Engineering a nanobody against a PqqD family protein

The target is a PqqD family protein from Paraglaciecola: MQLVLKEGLLIQKVVDELVILEPQSGDYFTLNNMGALMLEKLQAGQSHQQIATHISAEYAVDTAVVEQDLNALLTQLAQVGLAK

The starting nanobody, numbered sequentially along its chain, is: DVQLVESGGGLVQPGGSLRLSCAASGFTSSIAFMGWFRQAPGKEREFIGGIIYKIGEAYYAVSVKGRFTISRDNSKNTLYLQMNSLRPEDTAVYYCAAVARSLRSYLGTVRYWGQGTLVTVSS

Predicted starting complex, target first:
């Protein structure tokens, strides 16, 4: 499953967070440190399994929990129109 | 209660300048972004530009770049729009918008709007 972000977004990392501005609508969004990390790995082409394994090992969180968080992030991005 | 109050609208001649202000109050969480929008009669609302508060840089729509300047006064929680070289097509109701940082873990969007202030550019 591959993330496809809407074109024309202004995306900038600020410390551990990611800010996303859609200039056409003026919609503004933030991703916290975990959401930003997951998005970066998705855009780098990593699979859900690769991301879950890495985050689970580094943050001592069950892989099933990370998979749920990944799906929630993708759902939220689609619901607000940032991703296809 | 959250409030955004625009001021500074009015009638101005083509080529003139006008400065709009937006005073923000009542936010219980930090403001993450403030921006300006406008809506001309019979047209959709248009994003003009804004400031991402953690970065402090202004971002502008192509339609106004070079003529409009956005700035802020952090001590008063006020956003400004300096409009220069005004044209009849800049006639619109100008709205301030602010986005408060959400407590949700991934994606935060709680947006507030002001009442609008009318700018008329007419000879």
């Amino acid at each position: 499953m591959q993330l496809v972000l809407k074109e024309g977004l202004l995306i900038q990392k600020v410390v551990d967070e990611l800010v996303i501005l859609e200039p056409q609508s003026g919609d503004y969004f933030t991703l916290n440190n975990m959401g930003a990390l997951m998005l970066e790995k998705l855009q780098a082409g990593q699979s859900h399994q690769q991301i879950a394994t890495h985050i689970s090992a580094e943050y001592a969180v069950d892989t099933a929990v990370v998979e749920q968080d990944l799906n929630a992030l993708l759902t939220q991005l689609a619901q607000v129109g940032l991703a296809k | 209660d959250v409030q955004l109050v625009e001021s500074g609208g009015g009638l101005v001649q083509p080529g003139g300048s006008l400065r709009l202000s937006c005073a923000a109050s009542g936010f219980t969480s930090s403001i993450a972004f403030m921006g300006w929008f406008r809506q001309a009669p019979g047209k959709e609302r248009e994003f003009i530009g804004g400031i991402i508060y953690k970065i402090g840089e202004a971002y502008y729509a192509v339609s106004v770049k070079g003529r409009f300047t956005i700035s802020r006064d952090n001590s008063k929680n006020t956003l400004y729009l300096q409009m220069n070289s005004l044209r009849p097509e800049d006639t619109a109701v100008y709205y301030c918008a602010a986005v408060a940082r959400s407590l949700r873990s991934y994606l935060g969007t709680v947006r507030y709007w002001g009442q609008g202030t009318l700018v008329t550019v007419s000879s």

All structures and binding effects described here come from computation, not experiment.

The first variant has tyrosine in place of Ser105, histidine in place of Leu107 and serine in place of Gly108, all in the binder's CDR3 loop. The starting design has no reliable pose on the target, so the old residues have no assignable contacts. When these mutations go into the binder, predicted affinity falls. The variant cannot be placed reliably either, and contacts offer no explanation. The starting design remains the template, the best design so far, on which each variant is built.

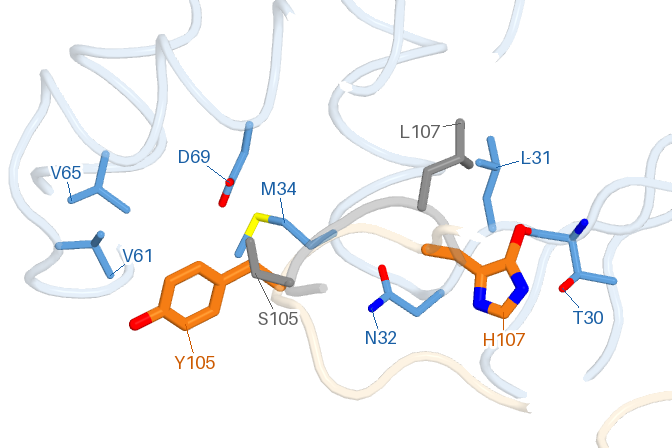
Histidine at 107 and tyrosine at 105 near target Thr30, Asn32 and Asp69, with the old binder laid onto the new pose (old side chains gray, new ones orange, target residues blue). Here and below, any dashes link polar atoms that lie close in one sampled model; the description keeps to bonds found in a majority of the models.

The next variant has tyrosine in place of Phe33 in CDR1, proline in place of Tyr53 in CDR2, and, in CDR3, leucine in place of Tyr106 and isoleucine in place of Leu107. Its computed affinity is seemingly lower than the template's. Its position is again uncertain, leaving the cause open, and it is set aside.

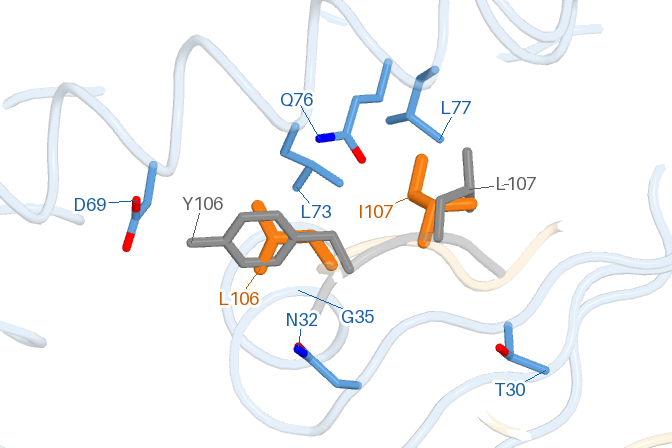
Leucine at 106 and isoleucine at 107 near target Asn32, Leu73 and Leu77.

Glycine in place of Lys54 in CDR2 is then combined with leucine in place of Tyr106 and serine in place of Gly108. Following these mutations, predicted binding is essentially unaltered. There is still no dependable interface to interpret, and the template stays.

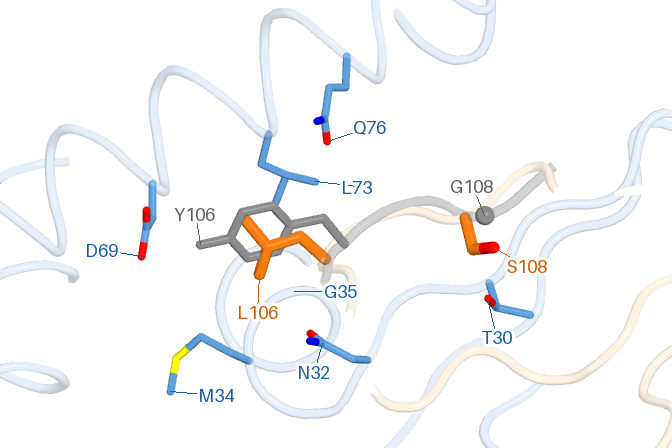
Leucine at 106 and serine at 108 near target Thr30, Asn32 and Leu73.

Another variant has alanine in place of Lys54 and, in CDR3, tyrosine in place of Val99, methionine in place of Tyr106 and isoleucine in place of Leu107. It behaves as an improved binder in the prediction and becomes the template. A defined pose now emerges. Met106 forms a backbone hydrogen bond with target Asn32 and rests against the helical residues Gly35, Asp69 and Leu73, while Ile107 lies among target Phe29, Leu31, Leu73, Gln76 and Leu77. Tyr99 meets target Tyr28 and hydrogen bonds to the backbone of Gly26, and Ala54 touches target Val14. Flexible methionine and branched isoleucine plausibly suit this largely hydrophobic surface, but no single mutation can take the credit.

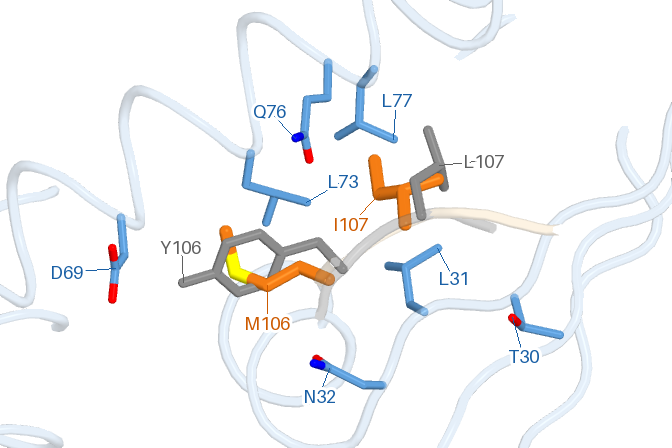
Methionine at 106 and isoleucine at 107 near target Leu31, Asn32, Leu73 and Leu77.

Threonine in place of both Met106 and Ile107 changes the two residues lying against target Leu73 and its neighbors. In the prediction, it seems that this variant binds less strongly than the template, which is kept. The pose becomes uncertain, probably because threonine is too short and polar to cover the hydrophobic patch.

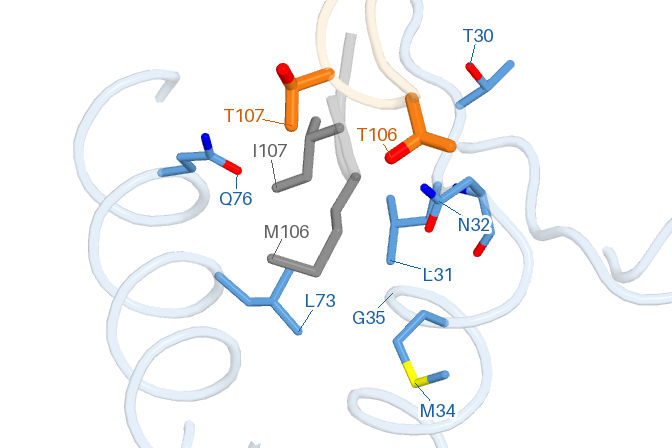
Threonines at 106 and 107, laid onto the template's pose, near target Leu31, Asn32 and Leu73.

Next come aspartate in place of Glu57 in CDR2, glycine in place of Ser105 and serine in place of Gly108. Glu57 has no lasting contact, Ser105 grazes target Asn32, and Gly108 hydrogen bonds through its backbone to target Thr30. These mutations make predicted binding stronger, and all are carried forward. The backbone of Gly105 now hydrogen bonds to target Asn32, Ser108 keeps the backbone pairing with target Thr30, and Asp57 finds no steady partner. Glycine's flexibility may help the loop settle, although its effect is not isolated.

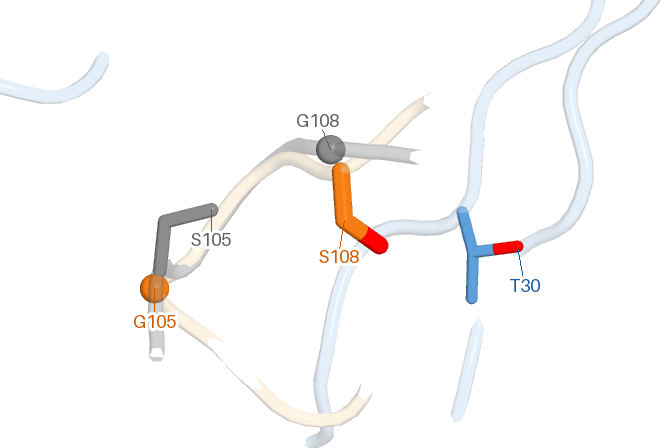
Serine at 108 and glycine at 105, shown with target Thr30.

The following variant has phenylalanine in place of Ile52, a CDR2 residue touching target Tyr28, with tyrosine in place of Met106 and asparagine in place of Ile107, both beside target Leu73. With these in the binder, predicted affinity falls sharply, and the variant is dropped. No reliable pose survives. A polar amide is probably a poor match for the target's leucines, and either new ring may also crowd its site.

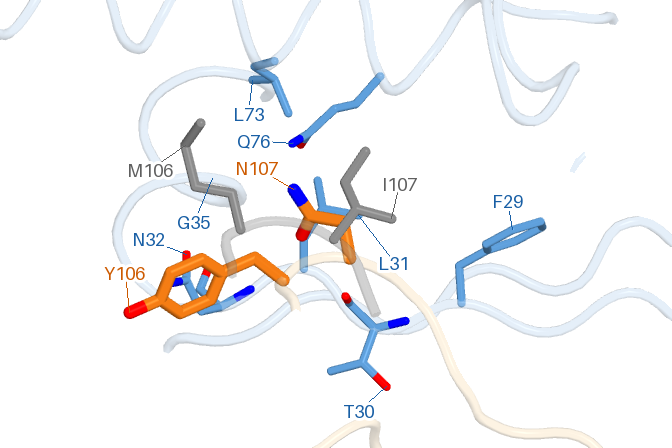
Tyrosine at 106 and asparagine at 107, laid onto the template's pose, near target Phe29, Leu31 and Leu73.

Aspartate in place of Ile52 is paired with alanine in place of Thr109 in CDR3. Ile52 lies against target Tyr28, while Thr109 hydrogen bonds to that residue's backbone and touches target Phe29. Compared with the template's, the computed affinity appears lower, so neither mutation is kept. Asp52 stays against target Tyr28 and gains a hydrogen bond to it, whereas Ala109 retains only the contact with target Phe29. The new bond may not repay the lost one and the cost of partly burying a charge.

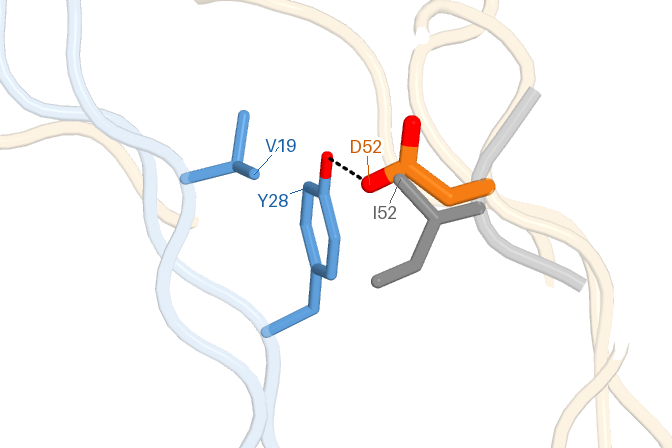
Aspartate at 52 near target Val19 and Tyr28.

Leucine in place of Phe33 alters a contact with target Leu21 and Tyr28, and aspartate in place of Arg101 alters the CDR3 residue that forms a salt bridge with target Glu17. Following this pair, modelled binding is greatly reduced, and the template stands. The binder can no longer be placed with confidence. Repulsion between aspartate and the target glutamate is a likely contributor, though the leucine may share the blame.

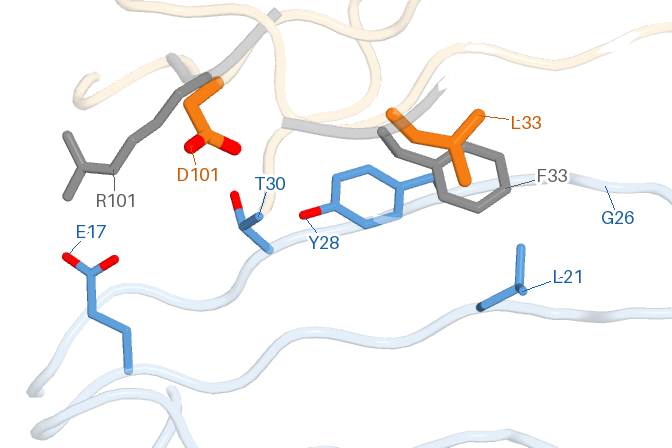
Leucine at 33 and aspartate at 101 near target Glu17, Leu21 and Tyr28.

A further variant has methionine in place of Phe33, tyrosine in place of Ala54 and glutamate in place of Tyr59. Phe33 meets target Leu21 and Tyr28; in CDR2, Ala54 touches target Val14 and Tyr59 covers target Leu10 and Leu21. The variant is predicted to behave as a severely compromised binder and is discarded. Its pose is undefined, but exchanging a ring for a charge beside two leucines is a plausible cause.

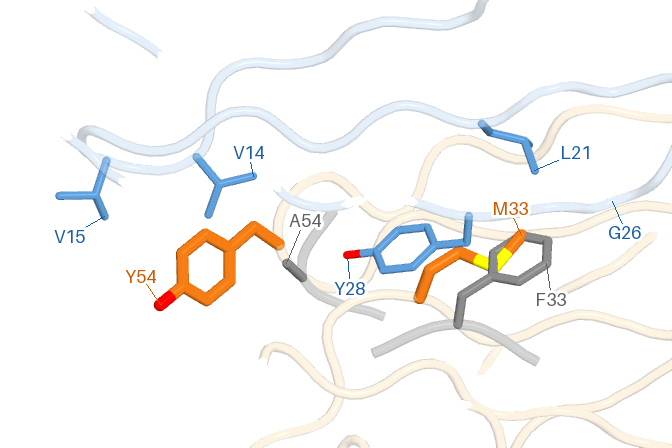
Methionine at 33 and tyrosine at 54 near target Val14, Leu21 and Tyr28.

Leucine in place of Ala54, lysine in place of Arg101 and leucine in place of Met106 change the partners of the target's Val14, Glu17 and helical patch, respectively. It seems from the computation that this variant binds less strongly than the template, which is retained. Leu54 still touches target Val14 and Lys101 keeps the salt bridge. Leu106 preserves the backbone bond and reaches target Met34, but no longer nestles against Asn32 or Ala72. A branched side chain may follow this surface less well than methionine.

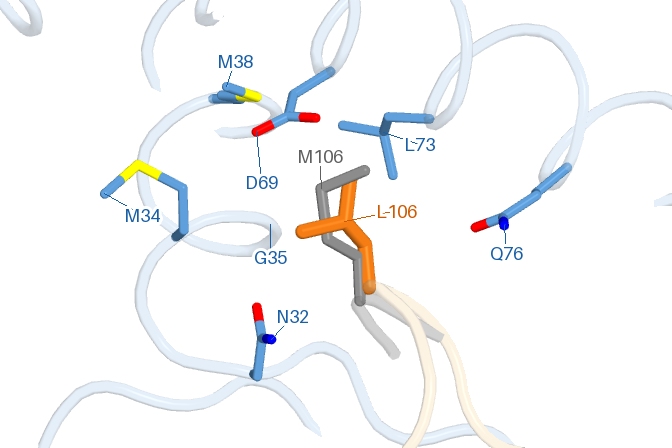
Leucine at 106 near target Asn32, Met34, Gly35, Asp69 and Leu73.

The next mutations are methionine in place of Tyr59, glutamine in place of Gly105 and phenylalanine in place of Ser108. Tyr59 covers target Leu10 and Leu21, and the other two bond through their backbones to target Asn32 and Thr30. The mutations make predicted binding much weaker and are not kept. The pose is unreliable, perhaps because larger side chains disturb the close approach of CDR3 or because the ring at 59 is missed.

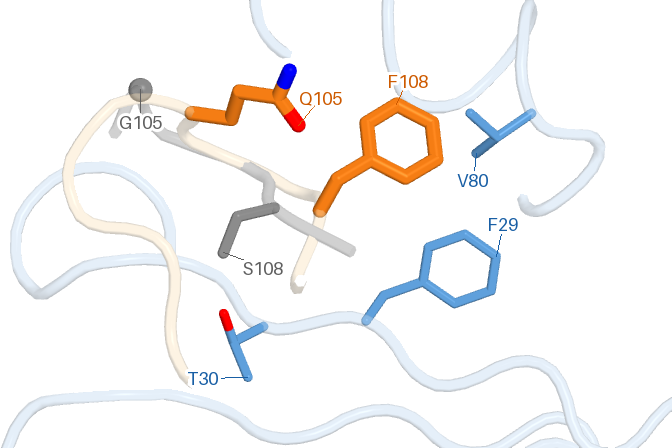
Phenylalanine at 108 and glutamine at 105, shown with target Phe29, Thr30 and Val80.

In CDR1, tyrosine in place of Ala32 accompanies alanine in place of Phe33. Both old residues touch target Tyr28, and Phe33 also reaches target Leu21. When this pair goes into the binder, predicted affinity rises markedly, and the variant becomes the template. Tyr32 lies along target Val19, Tyr28, Phe29 and Thr30, hydrogen bonding to the backbone from Tyr28 to Thr30, while Ala33 still meets target Tyr28. Framework Phe47 trades target Pro23 for Tyr28, and Ile52 gains target Gln12, although Ala54 draws back from target Val14 and Gly105 loses its hydrogen bond. Moving the ring along one position probably lets it both cover the strand and satisfy backbone polar groups, with alanine perhaps making room.

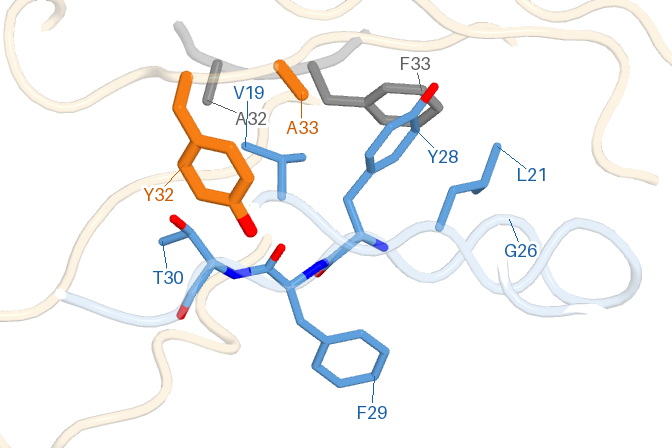
Tyrosine at 32 and alanine at 33 near target Val19, Tyr28, Phe29 and Thr30.

Serine goes in place of both Arg104, a CDR3 residue without a steady partner, and Thr109, which touches target Phe29. Seemingly, the computed affinity is about the same as that of the template, which stays. Ser109 still meets target Phe29 and Ser104 remains free, while Tyr99 loses touch with target Asp27. Neither the charge at 104 nor the methyl group at 109 appears essential.

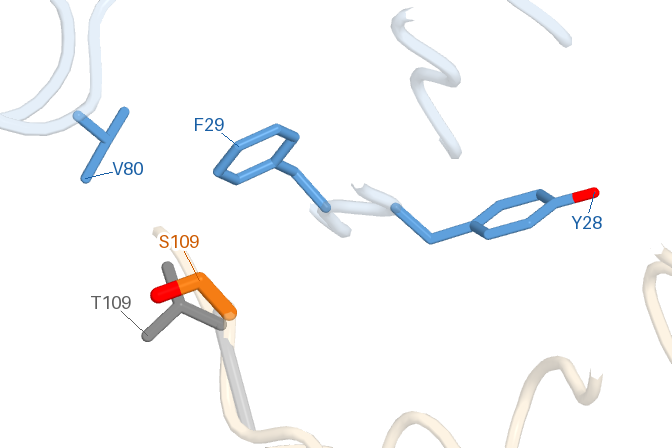
Serine at 109 near target Tyr28, Phe29 and Val80.

Another variant has tryptophan in place of Tyr59, which now covers target Leu10, Leu21 and Pro23, and alanine in place of Arg111, the CDR3 residue in a salt bridge with target Asp27. Following these mutations, predicted binding is greatly reduced, and both are dropped. Trp59 keeps the leucine contacts, but target Pro23 passes to the binder's Phe47, and Ala111 has no lasting contact. The missing salt bridge is the likelier cause, though the larger ring may contribute.

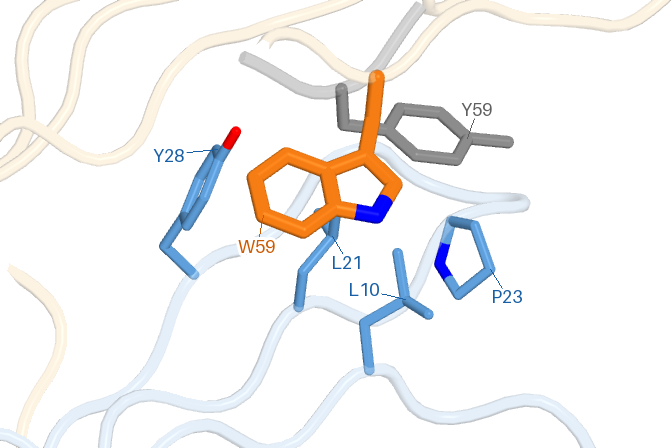
Tryptophan at 59 near target Leu10, Leu21 and Pro23.

Serine in place of Ala54 and alanine in place of Gly105 are tested with lysine in place of Arg101, the partner of target Glu17. Ala54 only brushes target Val14, as Gly105 does target Asn32 and Gln76. The variant is predicted to behave much like the template and is not adopted. Lys101 maintains the salt bridge and the small residues remain peripheral, although the binder's Ile55 loses contact with target Val14. Positive charge thus seems to matter more at 101 than arginine itself, suggesting that the earlier lysine variant suffered from one or both of its leucines.

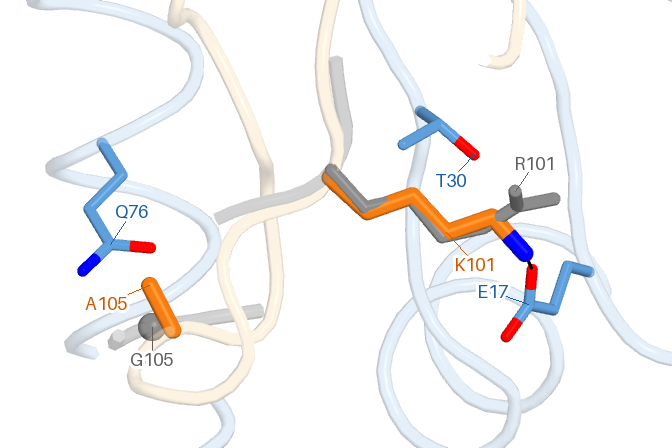
Lysine at 101 and alanine at 105, shown with target Glu17, Thr30 and Gln76.

Next are serine in place of Ala33, phenylalanine in place of Tyr99 and asparagine in place of Arg111. Ala33 touches target Tyr28, Tyr99 lies on target Asp27 and Tyr28 while bonding to Gly26, and Arg111 pairs with target Asp27. In the model, this variant seems to bind far less strongly than the template, which is kept. No trustworthy pose remains. Removing both the tyrosine hydroxyl and the arginine charge probably deprives this stretch of the target of its polar partners.

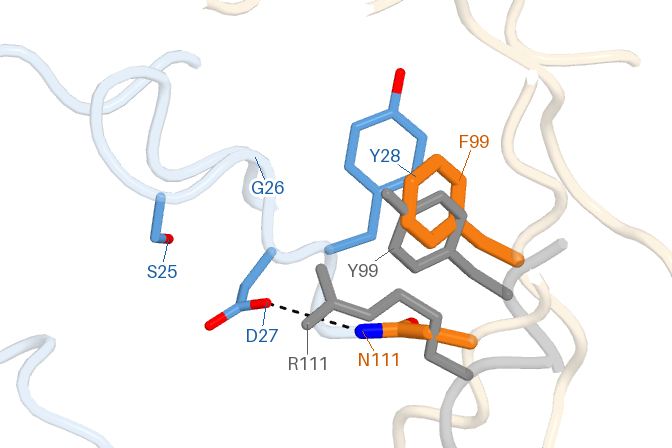
Phenylalanine at 99 and asparagine at 111 near target Gly26, Asp27 and Tyr28.

Glutamine in place of Tyr32 and leucine in place of Met106 change the residues covering the target's Tyr28 to Thr30 strand and its helical patch. They make predicted binding much weaker and are set aside. Gln32 only touches target Tyr28 and hydrogen bonds to Thr30. Leu106 keeps its backbone bond but rests on target Leu73 alone, and the binder's Phe47 and Ile52 also lose contacts. Poorer packing at both sites is the likely explanation.

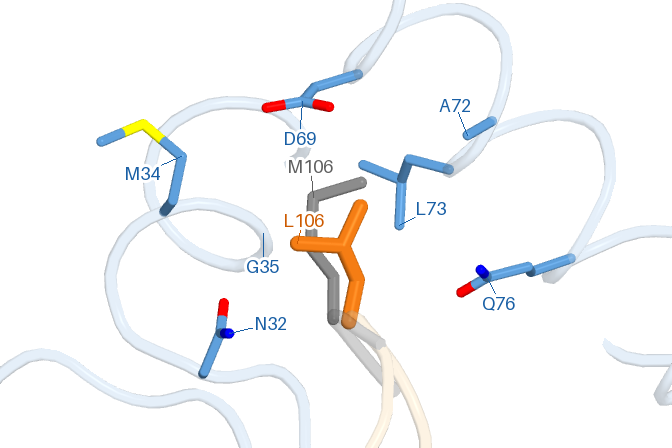
Leucine at 106 near target Asn32, Met34, Ala72 and Leu73.

The best design overall is therefore the variant that introduces Tyr32 and Ala33, which also inherits Ala54, Asp57, Tyr99, Gly105, Met106, Ile107 and Ser108. It is predicted to bind far better than the starting design, with a well-defined interface, and its sequence is: DVQLVESGGGLVQPGGSLRLSCAASGFTSSIYAMGWFRQAPGKEREFIGGIIYAIGDAYYAVSVKGRFTISRDNSKNTLYLQMNSLRPEDTAVYYCAAYARSLRGMISTVRYWGQGTLVTVSS

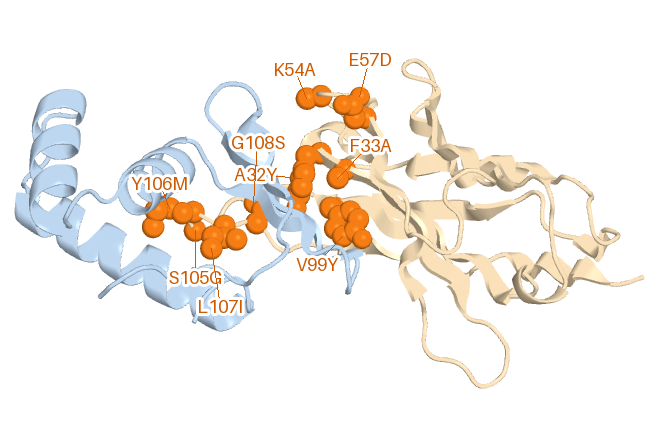
The whole final complex, with the target pale blue, the binder pale orange and the side chains that differ from the start as orange spheres.

The predictions favor a binder that covers the target's Tyr28 to Thr30 strand and the hydrophobic patch beside it. Tyrosines at binder positions 32 and 99 combine packing with hydrogen bonds to the target backbone. Methionine at 106 and isoleucine at 107 fill the patch around target Leu73, while the backbone at 106 and 108 pairs with target Asn32 and Thr30. The binder's Phe37, Phe47, Ile52, Ile55 and Tyr59 extend the nonpolar surface, and a small residue at 33 goes well with Tyr32. Positive side chains are favored opposite target Glu17 and Asp27: arginine or lysine at 101, and arginine at 111. Although the mutations are only tested in groups, the predictions argue against polar residues at 106 and 107, leucine at 106, acidic residues at 52, 59 and 101, bulky residues at 105 and 108, and giving up Tyr32, Tyr99 or the charge at 111.